# Reading a minibinder's interface with a Streptomyces DUF4232 protein

The target, a DUF4232 domain-containing protein from Streptomyces: MGTRTSSRPSACTTATAKIVVSKVSRPVNHLALTVTNTGSRPCDALGAPFVGFDYSQAPIRIVEDSKPQAVVTLAPGESAYASLILTGEPGPDTHGTTVKTIKVYITPDSGTTVTAPKGTYADDGAAVSYWQRNLEDALMY

The starting binder, 67 residues long: MKERIEQLIEQFKEAFDQGQFEKAMKVLFKIQQEIYEYEEEGGEDADELFEIWHEAQEDLWEEMRRQ

The two are predicted to dock like this:
Amino acid sequence: MGTRTSSRPSACTTATAKIVVSKVSRPVNHLALTVTNTGSRPCDALGAPFVGFDYSQAPIRIVEDSKPQAVVTLAPGESAYASLILTGEPGPDTHGTTVKTIKVYITPDSGTTVTAPKGTYADDGAAVSYWQRNLEDALMY
Amino acid sequence: MKERIEQLIEQFKEAFDQGQFEKAMKVLFKIQQEIYEYEEEGGEDADELFEIWHEAQEDLWEEMRRQ
């Protein structure tokens, strides 16, 4: 019987973490995703979330350049942040729509569905960042 | 350790090729987790694995948009 040992805490799960989507005043065309450790032990906000809009099964692109140098570990009550970029560069073939729901995956097994803020408009250029320690860092993408 | 990641990459490719995109997405998410564990244990080529992972995520995104 072998076991795998790691010095890192386990990844945050939908049982141990809460996901919130928030409006931000700047930059325009962004929302903030917040993951908060609601459990009693540290957990990692590992990698980037997968995000989908409304009934779409296609996850949006991930901002590769946003990968942090160190994994964000959350003590109980701490939060990590990702930017949700709603629109890309405008163009004649860019298509967008008003989004009513946002589905966020932080585990492979299931997503968390949240209500999008009223008036949320997203297009084909939408993307999500990796989890960051600070909201300010997340919103730089 | 890297062998496990390579096995998961093959599982992703098989699911993707068979049009099992929900399964492919779940496997892809697991690959991300395994690469971080590999990096923590001293895997020196983890950056190459993240690059492969990101390319696979892009392929899945592009293919699912066509559905």

The site consists mostly of target loops, with Phe50 and Tyr105 contributed by strands. The binder's second helix covers these two aromatic residues and reaches Leu46 and Pro108, while its third helix follows the target from Gln57 to Glu64.

Every structure and binding change here comes from computation, with no measurement to confirm it. Each candidate makes one or more swaps in the incumbent, the best design so far.

## R4E+E58D

R4E+E58D is expected to leave affinity roughly intact. Binder position 4 makes no lasting contact either way. The shorter Asp58 gives up Glu58's salt bridge to target Arg61, while binder Glu39 gains one to target Lys67, possibly compensating. The incumbent stays.

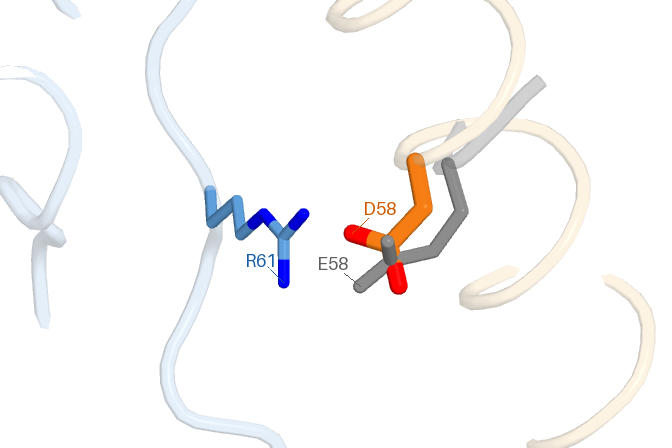
E58D beside target Arg61, with the old side chain gray, the new one orange and target residues blue. Dashes in these pictures mark polar contacts in a single prediction; the text counts only contacts that most of the models share.

## L28A+Q33R+E37D

What L28A+Q33R+E37D does, by prediction, is leave binding much as it was. Binder Ala28 still meets target Phe50, Arg33 keeps target Leu46, and Asp37 only grazes target Arg8. Binder Trp53 loses contact with target Phe50 and Ile62 at no evident net cost. Nothing carries forward.

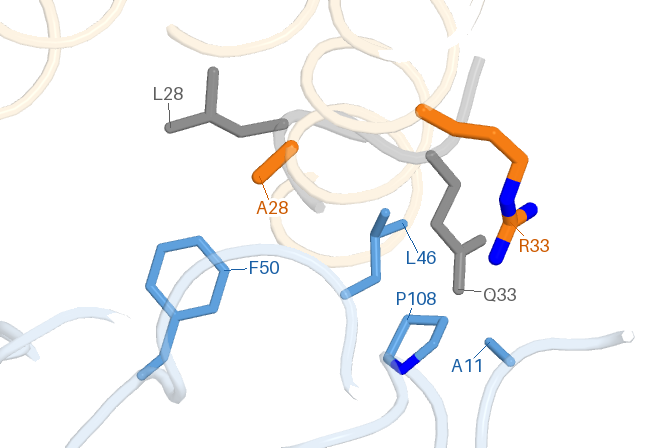
Q33R and L28A with target Ala11, Leu46, Phe50 and Pro108.

## W61T

Grafting W61T onto the incumbent greatly improves its modelled grip. Binder Trp61 lies against target Ile60 and Arg61; the small, polar threonine instead hydrogen-bonds to the backbone of target Pro59. Exposed loop backbone probably suits a hydroxyl better than a bulky ring, enough to outweigh losing binder Glu58's salt bridge. This candidate becomes the incumbent.

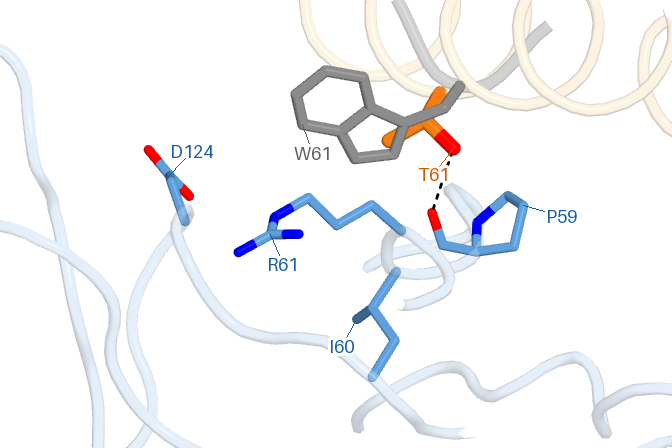
W61T with target Pro59, Ile60, Arg61 and Asp124.

## F50W

Compared with the incumbent, the binder carrying F50W shows a predicted loss of affinity. Either ring at binder position 50 rests against target Lys67, so the contacts offer no explanation. The larger indole may simply fit less well. The swap is dropped.

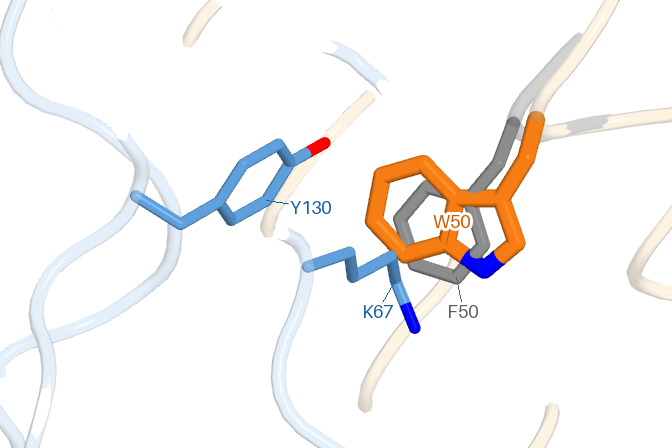
Binder F50W near target Lys67 and Tyr130.

## H54W+R65E

H54W+R65E is expected to weaken the complex. Binder His54 hydrogen-bonds to target Tyr130, whereas Trp54 touches Ile62 and Glu64 without that bond. Binder Glu65 loses Arg65's hydrogen bond to the backbone of target Asp124. Either loss could be responsible, and neither swap is kept.

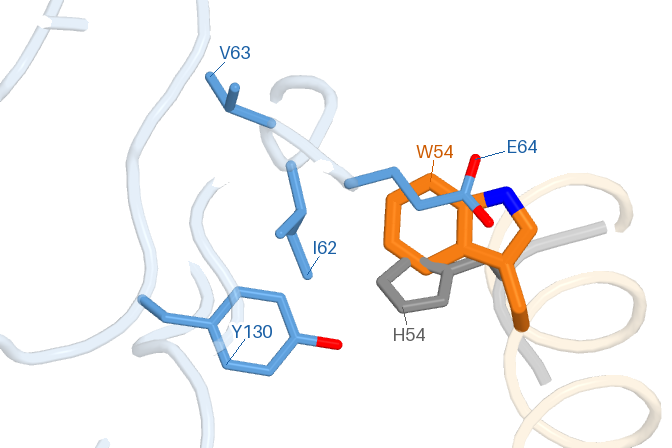
H54W with target Ile62, Val63, Glu64 and Tyr130.

## Q33E

Q33E should leave predicted affinity about the same. Binder Glu33 leans on target Leu46, as glutamine and arginine do, suggesting that this contact uses the side chain's carbon stem and cares little about charge. The incumbent stands.

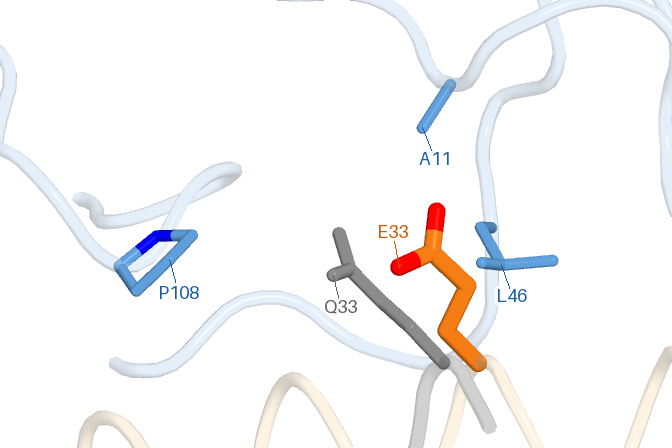
Q33E with target Ala11, Leu46 and Pro108.

## M25D+F50Q+Q57V

M25D+F50Q+Q57V sharply reduces computed binding, and the binder can no longer be placed reliably. In the incumbent, Met25 covers target Phe50, Pro59 and Tyr105, binder Phe50 meets target Lys67, and binder Gln57 hydrogen-bonds to target Ile60's backbone. Aspartate on a hydrophobic patch is a plausible culprit, but the swaps cannot be separated. All are discarded.

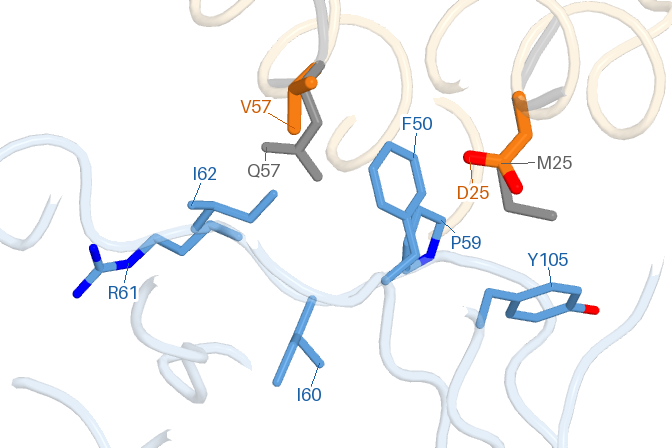
M25D and Q57V, overlaid on the earlier design's pose, with target Phe50, Pro59, Ile60, Arg61, Ile62 and Tyr105.

## I31L+E58D

Adding I31L+E58D improves the predicted grip. Binder position 31 has no stable target contact before or after, and Asp58 only brushes target Arg61, so direct contacts explain little. Unlike in the first candidate, Glu58 now has no salt bridge to lose. Binder His54 also gains contact with target Ile62, hinting at a subtle repositioning. Both swaps enter the incumbent.

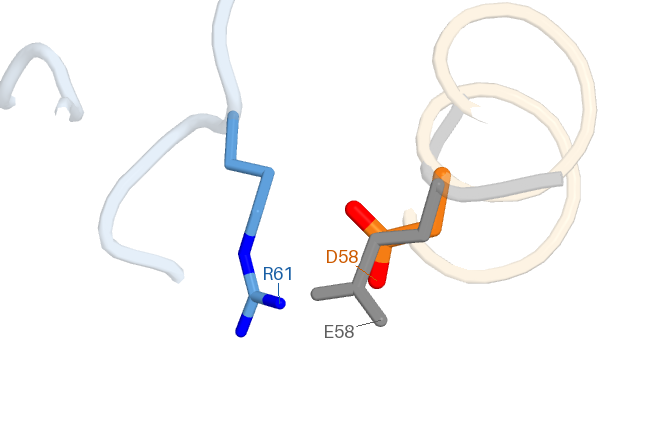
E58D beside target Arg61.

## Y36F

Relative to the incumbent, Y36F shows a loss of computed affinity. Without its hydroxyl, the binder's ring keeps target Gly47, Lys67 and Val71 but trades Leu46 for Tyr130. No hydrogen bond from Tyr36 is evident, so the hydroxyl may help seat the ring. Tyrosine stays.

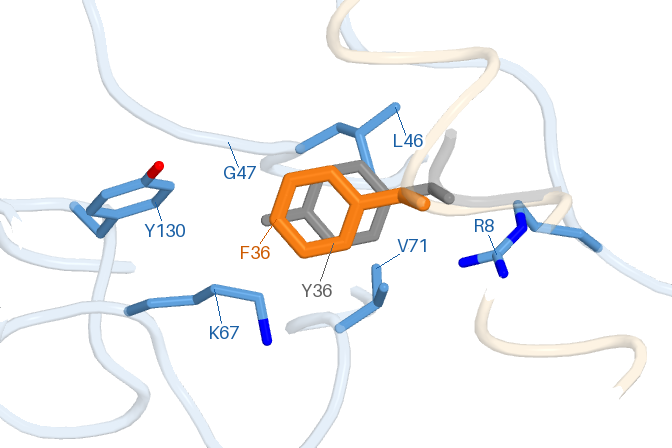
Y36F with target Arg8, Leu46, Gly47, Lys67, Val71 and Tyr130.

## F29D

F29D is expected to weaken the complex severely, leaving no dependable bound arrangement. Binder Phe29 spans target Phe50 and the stretch from Tyr105 to Pro108. Aspartate removes that broad nonpolar contact and would be costly to bury, which marks Phe29 as a likely anchor. The incumbent holds.

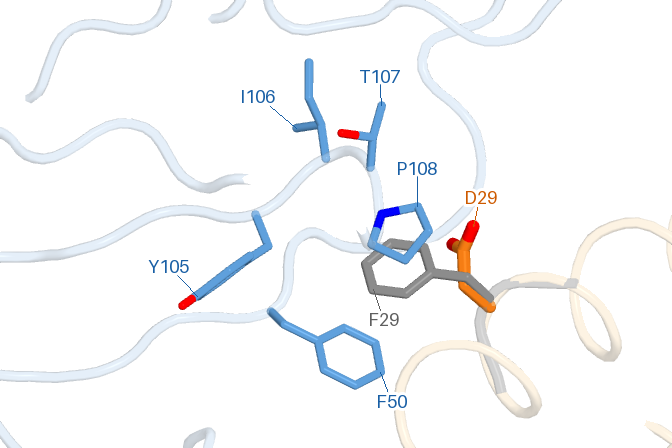
F29D, overlaid on the earlier design's pose, with target Phe50, Tyr105, Ile106, Thr107 and Pro108.

## E41A+E51K+Q57F

E41A+E51K+Q57F is expected to raise affinity. Binder Phe57 gives up glutamine's backbone hydrogen bond but spreads across target Phe50, Pro59, Arg61 and Ile62, a largely hydrophobic surface. Binder Lys51 removes a like-charge pairing with target Glu64, while position 41 stays clear of the target. Better packing and less repulsion may both contribute. All three swaps join the incumbent.

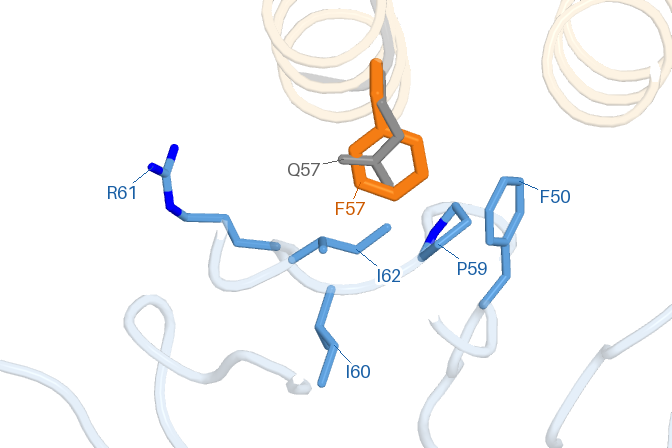
Q57F with target Phe50, Pro59, Ile60, Arg61 and Ile62.

## F57A

What F57A does is reduce predicted binding. Binder Ala57 no longer reaches the surface the ring covers, and although Thr61 regains its hydrogen bond to target Pro59, that appears not to compensate. This supports a real contribution from the ring, which is retained.

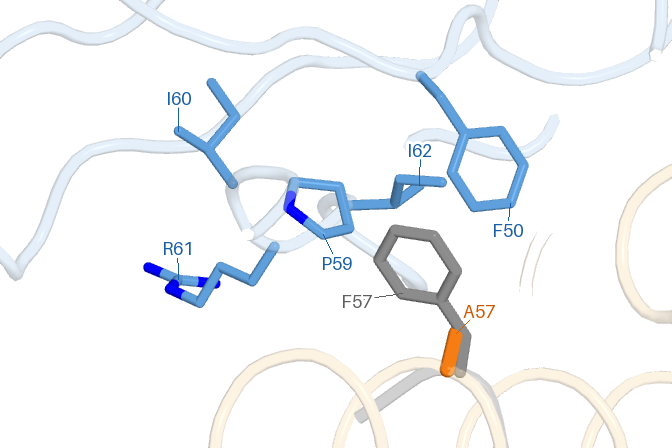
F57A with target Phe50, Pro59, Ile60, Arg61 and Ile62.

## K26Y+H54Y

Grafting K26Y+H54Y onto the incumbent greatly loosens its modelled grip. Binder Tyr26 keeps target Pro108 but forfeits lysine's salt bridge to Asp109. Binder Tyr54 hydrogen-bonds to target Ile62's backbone and, like Trp54, loses Tyr130. Histidine may be the right size for that partner, though neither replacement is tested alone. Both swaps are rejected.

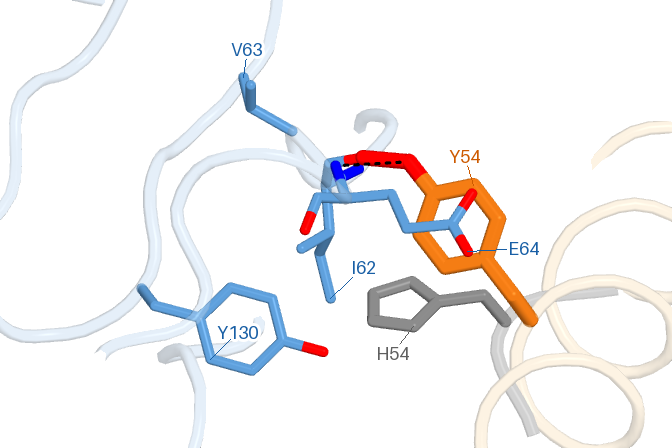
H54Y with target Ile62, Val63, Glu64 and Tyr130.

## E22M+F50W

Against the incumbent, E22M+F50W shows a large predicted loss of affinity. Binder Met22 adds a contact with target Gln57, Trp50 stays against target Lys67, and binder His54 slips off target Ile62. F50W is the likelier cause, being unfavorable alone, but the contacts do not explain the size of the drop. Neither swap survives.

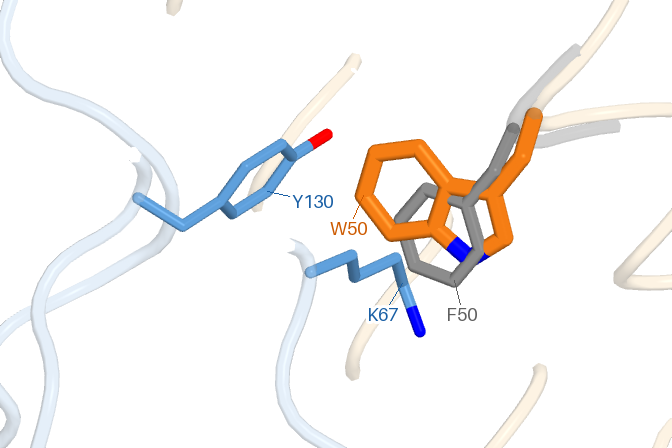
Binder F50W near target Lys67 and Tyr130.

## D17N+E22M+E37A

D17N+E22M+E37A is expected to leave the complex essentially unchanged. Binder position 17 stays off the target, Met22 just skims target Gln57, and Ala37 loses a salt bridge to target Arg4. That bridge seems dispensable, and E22M's harmlessness here adds to the suspicion of F50W. The incumbent remains.

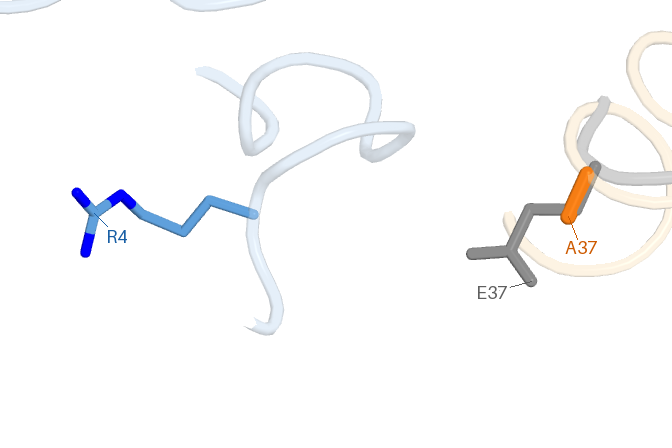
E37A beside target Arg4.

## E39W

E39W is expected to lower affinity. Binder Glu39 hardly reaches target Lys67, whereas tryptophan settles against target Gln69 and Ala70. Meanwhile, binder Tyr36 exchanges target Lys67 for Pro68, so the new bulk may disturb a more valuable contact. The swap is not kept.

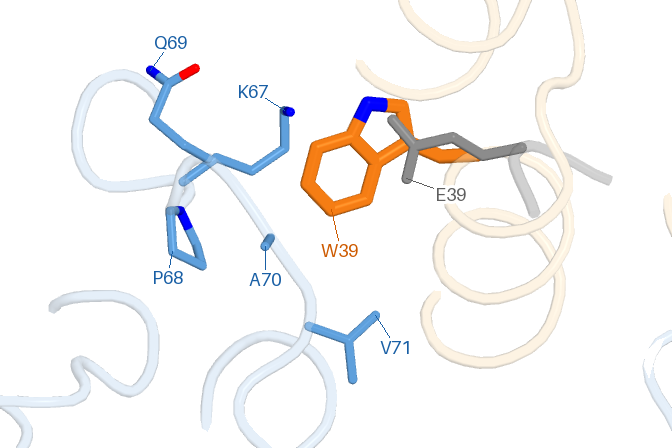
E39W with target Lys67, Pro68, Gln69, Ala70 and Val71.

## The final design

The best design carries I31L+E41A+E51K+Q57F+E58D+W61T. It is predicted to bind far better than the start, with a confidently modelled interface.

Its sequence: MKERIEQLIEQFKEAFDQGQFEKAMKVLFKLQQEIYEYEEAGGEDADELFKIWHEAFDDLTEEMRRQ

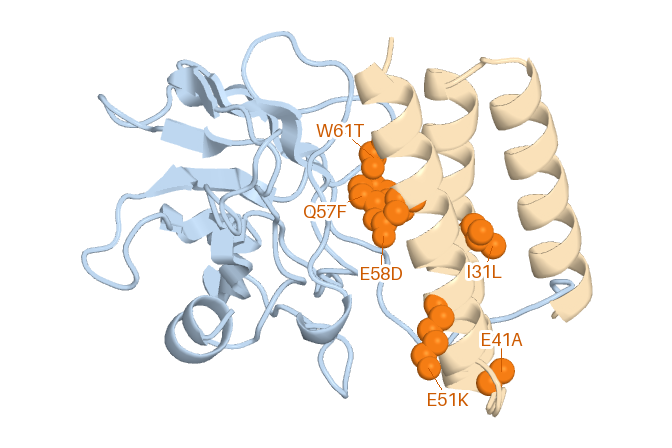
The final complex, with the target pale blue, the binder pale orange and side chains that differ from the start as orange spheres.

## What this target wants

The predictions favor hydrophobic coverage around target Phe50. Binder Phe29 is the clearest anchor, reaching target Tyr105 through Pro108, and Phe57 covers target Pro59 and Ile62. Met25 and Trp53 lie on the same patch, though neither is tested alone. Beside the target's Pro59 loop, binder position 61 does much better with small, polar threonine than with tryptophan.

Near target Lys67, the models prefer tyrosine at binder position 36 and phenylalanine at 50. With less certainty, they favor binder His54 for target Tyr130, Lys26 for target Asp109, and no negative charge at 51, facing target Glu64. Binder positions 33 and 37 appear tolerant.

The predictions argue against putting aspartate on the hydrophobic patch, trimming binder position 57 to alanine, or placing tryptophan at 39, 50 or 61. A bigger ring appears to help only where the target has room and a nonpolar surface to receive it.